Minibinder mutations against a CBS domain-containing protein

A phenylalanine between two prolines marks a loop on the target, a CBS domain-containing protein from Myxococcota. A 94-residue helical minibinder is modelled against this site. All structures and effects on binding here are computed estimates, with nothing measured.

Target sequence: MLPRMSAKLPTLAGTMTPFPYSIPPGATLHEARKTMQEHGIHHLPVQRGDAILGMVATEDLLAAEARGDDFGSTSVAQVYVSDPYVVDLHAPLVGVVREIGRRRIDSAVVTREGKLAGIVTTTDICEAFADFLQEVAQPPPPGGSAA

Starting binder: SELREKLRRYRRLMREAYDRLEATDDPRERRAYIRQYVEAGGPYYDLFVELAFADDDDDDDDELWEEAKRGLAPAGPRYRAFRRLAEAEEARAR

Backbone model:
Amino acid sequence: MLPRMSAKLPTLAGTMTPFPYSIPPGATLHEARKTMQEHGIHHLPVQRGDAILGMVATEDLLAAEARGDDFGSTSVAQVYVSDPYVVDLHAPLVGVVREIGRRRIDSAVVTREGKLAGIVTTTDICEAFADFLQEVAQPPPPGGSAA
Amino acid sequence: SELREKLRRYRRLMREAYDRLEATDDPRERRAYIRQYVEAGGPYYDLFVELAFADDDDDDDDELWEEAKRGLAPAGPRYRAFRRLAEAEEARAR
Repeated sequence: MLPRMSAKLPTLAGTMTPFPYSIPPGATLHEARKTMQEHGIHHLPVQRGDAILGMVATEDLLAAEARGDDFGSTSVAQVYVSDPYVVDLHAPLVGVVREIGRRRIDSAVVTREGKLAGIVTTTDICEAFADFLQEVAQPPPPGGSAA
Repeated sequence: SELREKLRRYRRLMREAYDRLEATDDPRERRAYIRQYVEAGGPYYDLFVELAFADDDDDDDDELWEEAKRGLAPAGPRYRAFRRLAEAEEARAR
């Protein structure tokens, strides 16, 4: 079955989670874990002011715990990933999805004019894809013009 | 502009639904207000995306973006969580 030609393709801005929680590099691992747990999230952009420094994720906290790091005294600066994938919100979603796959990562930081605008995760991408598939699977609305 | 008026209207509906949700412990009312939040949130995000891609670079668009940023933070993660809850409820009802 061919997809509906009128179905809107997902955009990065429409797929991302806008205005995510973030964390300063001086915060403790305890604070990072607490923020993730309280809000049911797994990724935190690391910022100092408007500067995006990196990303800390649940897997980074699990690795730190396995090393025996003291979460009350170890800072986010000691564990965050300093080269996150950063993209402008106008970037085509297809390029972002391919790069996430190529890099074998699960998130990207999304910016507008260099400032944090959102985060896009593999969960976000899956949800956007499911929405798209559901839309293209629906019958076209009645009102067939002779075009 | 009409986009600004629609954006403000949907944001107001989201805020009202959230306030009502926080004011009740009744599970049926909470589910209804979560649905109302998601019903306004979907169009809000669609309009917000349209604004982000608008080919207008005047200062009013930057101010609206910053106003929407203040109104959405931390509403982005909240909308996603509530949408998942609403979808799970819909699946059980089938």

Binder Phe48, Trp65, Lys69 and Leu72 surround that phenylalanine, target Phe19. Binder helix 2 also reaches target Ala13 and His90, helix 3 meets target Arg112, and helix 4 faces target Glu127 and Asp131. Every mutation is in the binder and is judged against the baseline, the best design so far.

Variant 1. Mutant: Phe48His with Asp62Trp; predicted classification: strongly affinity-reducing. In the baseline, Phe48 in helix 2 lies against target Phe19, and Asp62 in helix 3 forms a salt bridge with target Arg112. The variant has no reliable pose, so the cost of a more polar ring cannot be separated from that of the lost charge.

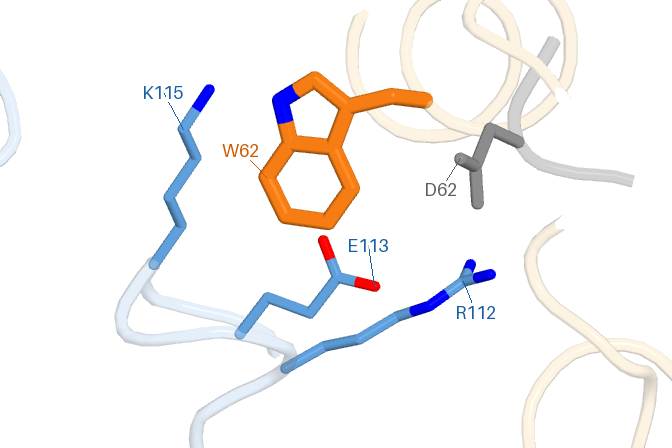
Asp62Trp near target Arg112, Glu113 and Lys115, with the old side chain gray, the new one orange and target residues blue. Each close-up shows one of several predicted models, with close polar atoms joined by dashes; the text follows the consensus of the predictions, so the two can differ.

Variant 2. If Val49Ala and Phe53Glu are introduced, the predicted verdict for binding is improvement. In helix 2, Ala49 only grazes target Ala13, where valine packed. Glu53 keeps the contact with target Thr11 but gives up Ala13 and His90, while binder Asp55 gains a salt bridge to target Arg112. This polar edge may suit glutamate better than a ring. Both mutations enter the baseline.

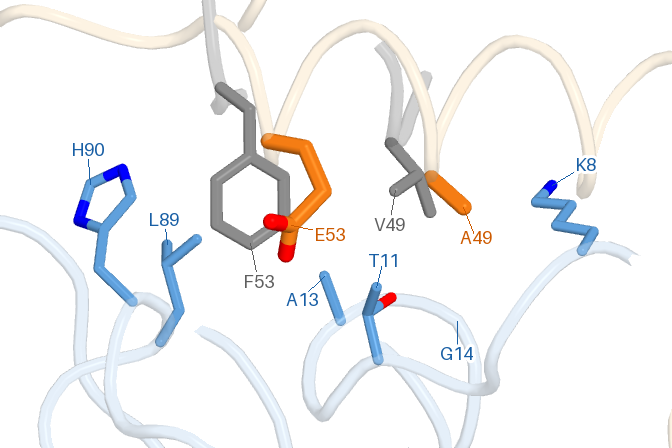
Phe53Glu and Val49Ala beside target Thr11, Ala13, Gly14 and His90.

Variant 3. Once Ala49Glu and Arg80Lys are in place, the binder is expected to bind more tightly. Glu49 adds a salt bridge to target Lys8, a hydrogen bond to Thr11 and packing on Gly14. In helix 4, Lys80 keeps arginine's hydrogen bonds to the backbone of target Thr15 and Met16 and also pairs with Asp124. Either set of polar contacts could explain the gain, and both mutations are kept.

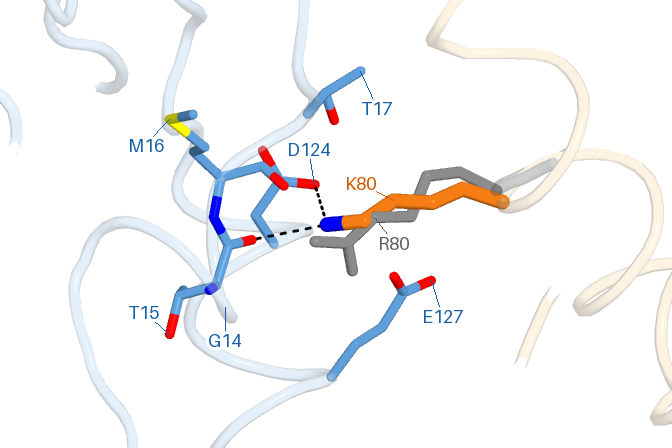
Arg80Lys among target Thr15, Met16, Asp124 and Glu127.

Variant 4. The binder bearing Lys69Tyr and Lys80Arg falls far below the baseline in the prediction. No dependable pose emerges. Arg80 was compatible with earlier poses, so suspicion leans toward the bulky tyrosine in helix 3, where lysine lay against target Phe19, though neither mutation is tested alone.

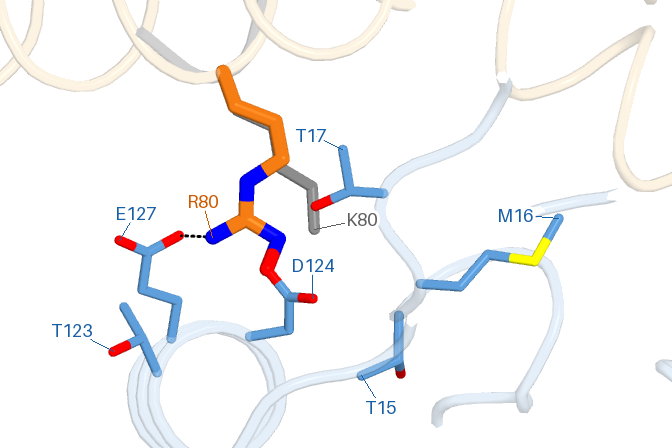
Lys80Arg near target Thr15, Met16, Asp124 and Glu127.

Variant 5. Mutant: Glu53Asp with Gly76Ala; predicted classification: strongly affinity-reducing. The shorter Asp53 hardly reaches target Thr11. Ala76, at the start of helix 4, packs on target Pro18, which glycine only brushed, and binder Pro74 gains a backbone hydrogen bond to target Tyr21. These small shifts do not explain so large a loss.

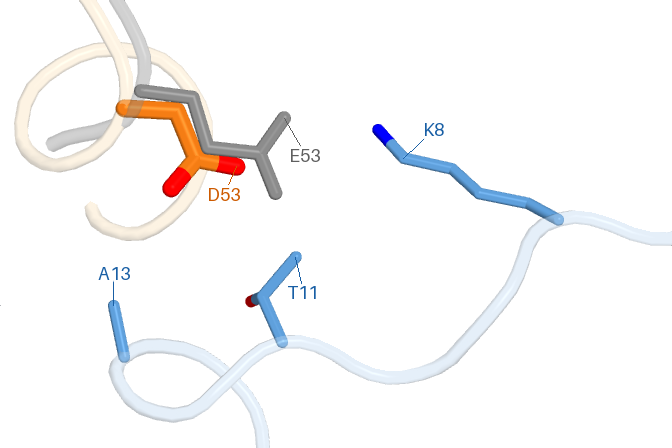
Glu53Asp near target Lys8, Thr11 and Ala13.

Variant 6. If Phe48Thr is introduced, the computed verdict is severe impairment. Phenylalanine spans target Met16, Pro18 and Phe19, whereas threonine reaches only Phe19. Despite some new contacts nearby, binder Leu72 loses target Pro18 and Phe19, and binder Trp65 loses target Leu89. This lone mutation suggests that the ring both fills a hydrophobic patch and seats its neighbours.

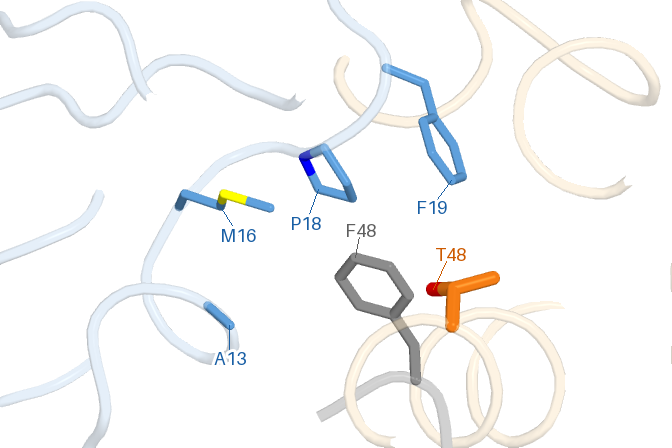
Phe48Thr against target Met16, Pro18 and Phe19.

Variant 7. Once Tyr45Ala and Glu49Gln are made, the binder is predicted to bind more loosely. In helix 2, alanine loses tyrosine's contact with target Pro18. Neutral Gln49 still rests on target Gly14 but lacks the Lys8 salt bridge and Thr11 hydrogen bond. Either loss could be responsible.

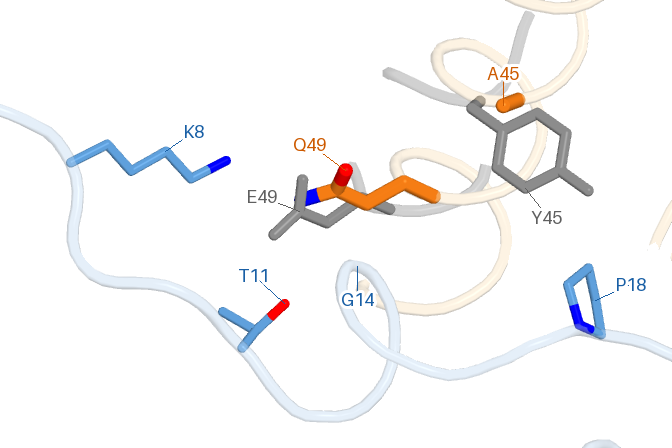
Glu49Gln and Tyr45Ala with target Lys8, Thr11, Gly14 and Pro18.

Variant 8. The binder bearing Glu53Lys and Asp62Glu underperforms the baseline in the model. Glu62 keeps aspartate's salt bridge to target Arg112 and still sits near Glu113. Lys53 leaves target Thr11 and brings positive charge close to Lys8, making repulsion the likelier cause.

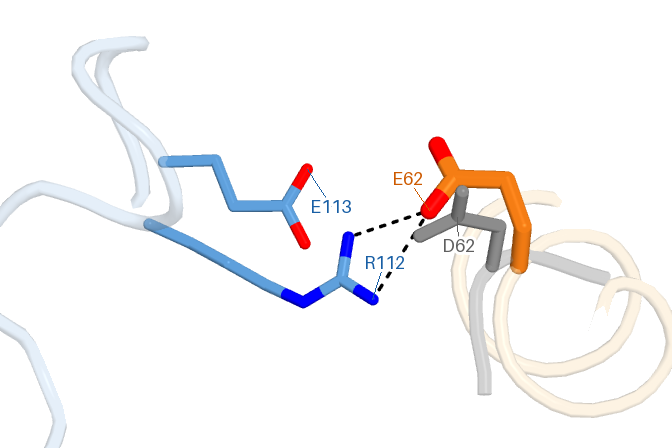
Asp62Glu beside target Arg112 and Glu113.

Variant 9. Mutant: Glu49Phe with Pro74Leu; predicted classification: strongly affinity-reducing. Phe49 packs on target Ala13, Gly14 and Pro18 but forfeits the bonds to Lys8 and Thr11. Leu74, in the loop before helix 4, gains packing and a backbone hydrogen bond with target Tyr21, while binder Leu72 loses target Pro18. The added nonpolar contact apparently cannot replace glutamate's bonds, proline's rigidity, or both.

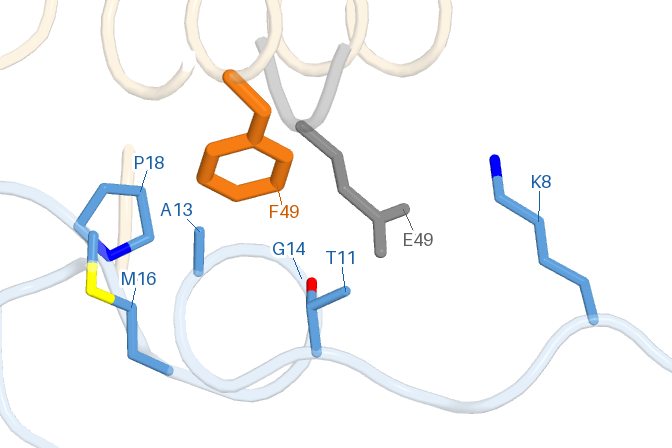
Glu49Phe near target Lys8, Thr11, Ala13, Gly14 and Pro18.

Variant 10. If Ala81Arg is introduced, the predicted verdict is improvement. Alanine in helix 4 has no lasting target contact, and arginine just brushes target His39 and Gly40, too little to explain the gain. Arg81 joins the baseline.

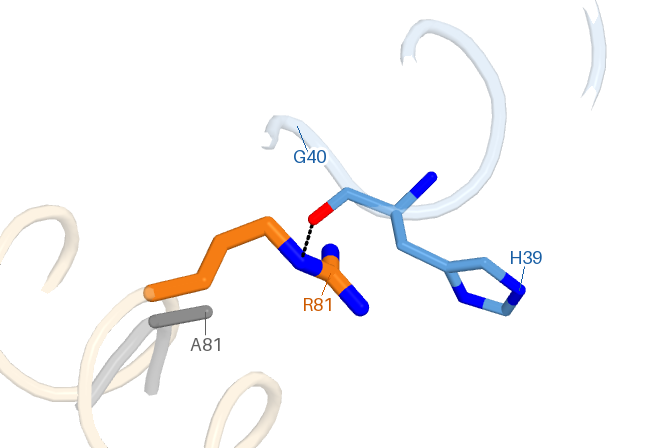
Ala81Arg near target His39 and Gly40.

Variant 11. Once Tyr45Ile, Phe48Trp and Arg83Met are combined, the binder is expected to bind far more loosely. The model finds no convincing pose. The mutations alter both helix 2 rings on target Pro18 and remove the charge that pairs helix 4 with target Asp131. Tryptophan may be too large for its patch, but the blame cannot be apportioned.

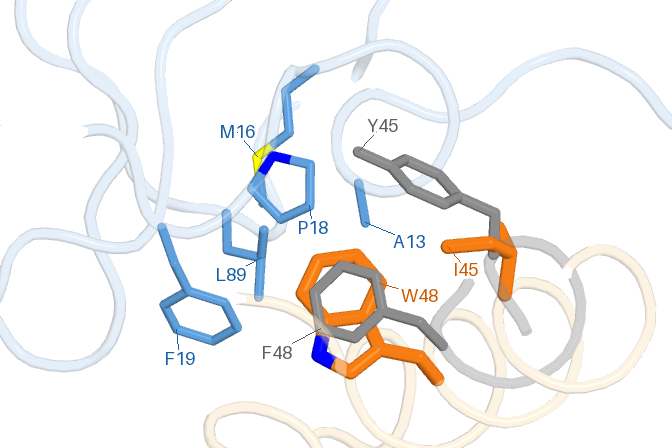
Phe48Trp and Tyr45Ile near target Met16, Pro18, Phe19 and Leu89.

Variant 12. The binder bearing Asp58Glu and Trp65Phe underperforms the baseline in the prediction. In helix 3, Glu58 goes from no steady contact to grazing target Arg112. Phe65 retains target Phe19, Arg112 and Ala117 but misses Leu89. Binder Lys69 trades target Phe19 for a salt bridge to Asp50, and binder Asp55 loses its bridge to target Arg112. The smaller ring may underfill the site in this setting.

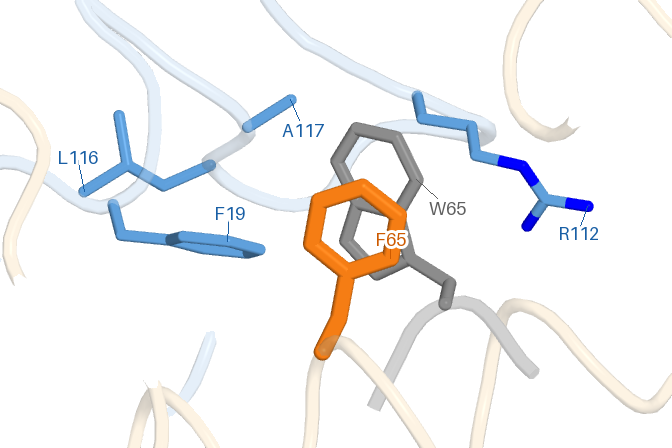
Trp65Phe with target Phe19, Arg112 and Ala117, the old binder laid onto the new pose.

Variant 13. Mutant: Asp58Glu with Asp60Glu; predicted classification: about affinity-neutral. Neither helix 3 position holds a target contact before or after, and the charges are unchanged. The baseline stays. The result points to Trp65Phe as the likelier source of the loss in variant 12.

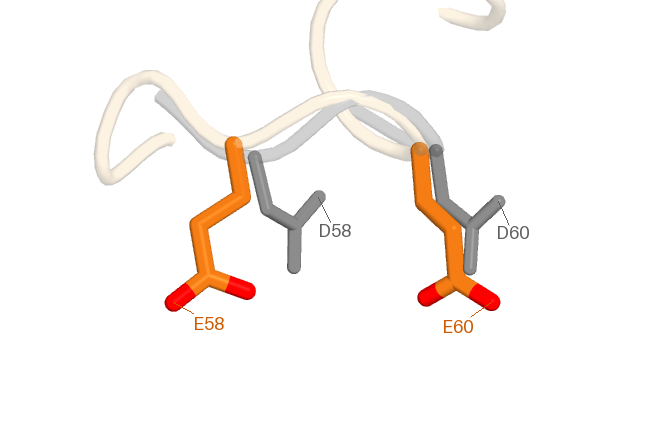
Asp58Glu and Asp60Glu, with no target residue close enough to draw.

Variant 14. If Glu53Lys, Trp65His and Ala73Gly are introduced, the computed verdict is severe impairment. No trustworthy pose remains. Lys53 may again repel target Lys8, histidine is smaller and more polar than the tryptophan on target Phe19 and Leu89, and glycine strips a loop methyl group from target Phe19. Any of these could contribute.

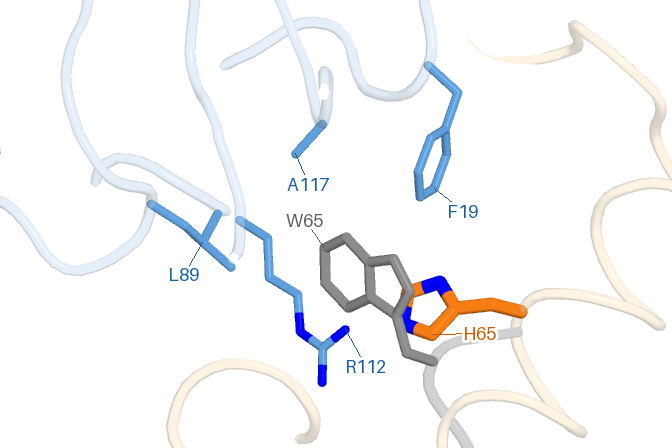
Trp65His with target Phe19, Leu89, Arg112 and Ala117, the variant laid onto the earlier design's pose.

Variant 15. Once Ala52Val and Asp61Leu are in place, the binder is predicted to bind more tightly. In helix 2, Val52 keeps the contact with target Leu89 and the backbone hydrogen bond to His90, and adds packing on Ala13 and His90. In helix 3, Leu61 lies against target Arg112, which aspartate scarcely reached. Binder Asp55 loses its bridge to that arginine, but binder Asp57 no longer sits near target Glu113. Fuller packing and less repulsion plausibly help, and both mutations are kept.

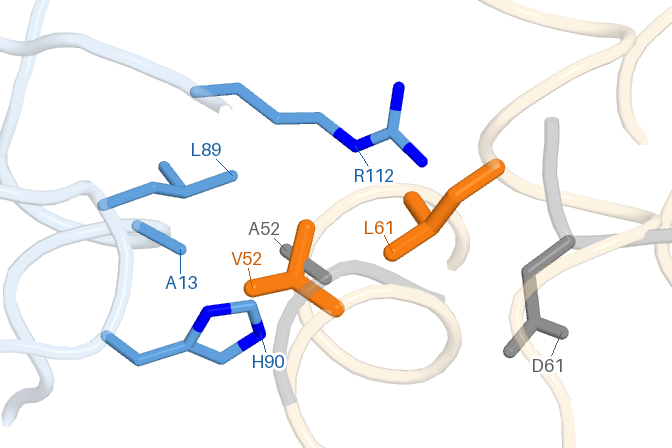
Ala52Val and Asp61Leu against target Ala13, Leu89, His90 and Arg112.

Variant 16. The binder bearing Asp58Glu, Trp65Phe and Glu87Arg outperforms the baseline in the model. Glu58 now forms a salt bridge with target Arg112, although close to Glu113. Phe65 reaches target Leu89, which tryptophan misses in this baseline. In helix 4, Arg87 pairs with target Asp131 where glutamate made no steady contact, and binder Arg83 shifts from that aspartate to target Glu127. The contrast with variant 12 may reflect Arg87, the presence of Val52 and Leu61, or both. All three mutations are kept.

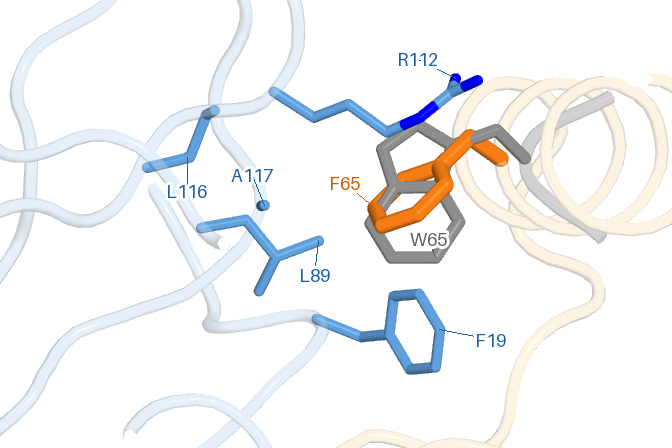
Trp65Phe among target Phe19, Leu89, Arg112 and Ala117.

Variant 16 is the best design overall, with a confidently modelled interface and far better predicted binding than the start.

Final binder: SELREKLRRYRRLMREAYDRLEATDDPRERRAYIRQYVEAGGPYYDLFEELVEADDDEDDLDELFEEAKRGLAPAGPRYKRFRRLARAEEARAR

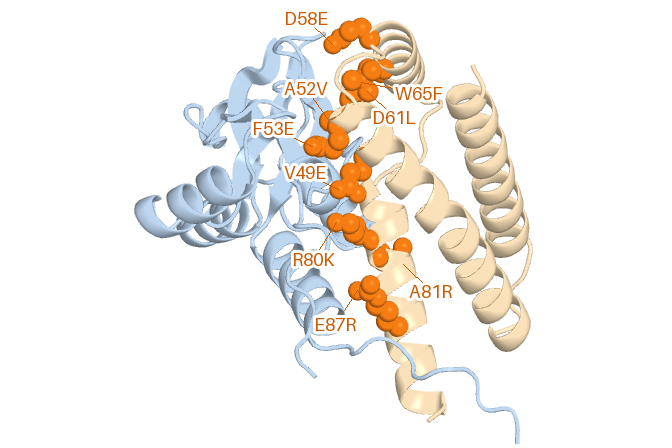
The final complex, with the target pale blue, the binder pale orange and side chains that differ from the start as orange spheres.

The predictions favor a hydrophobic centre on target Met16, Pro18, Phe19 and Leu89. Binder Phe48 has the clearest support, accompanied by Tyr45, Val52, Ala73 and a large nonpolar ring at 65, where the choice of phenylalanine or tryptophan seems to depend on context. Around this centre they favor matched charges: binder Glu49 and Glu53 near target Lys8 and Thr11, acids at 58 and 62 with Leu61 beside target Arg112, and binder Lys80, Arg83, Arg84 and Arg87 facing target Asp124, Glu127 and Asp131. Binder Arg81 is also favored, for unclear reasons.

The predictions disfavor a small polar residue at binder position 48. On the weaker evidence of combined mutations, they also argue against histidine at 48 or 65, tryptophan at 48, tyrosine at 69, lysine or aspartate at 53, and giving up the charge of Glu49.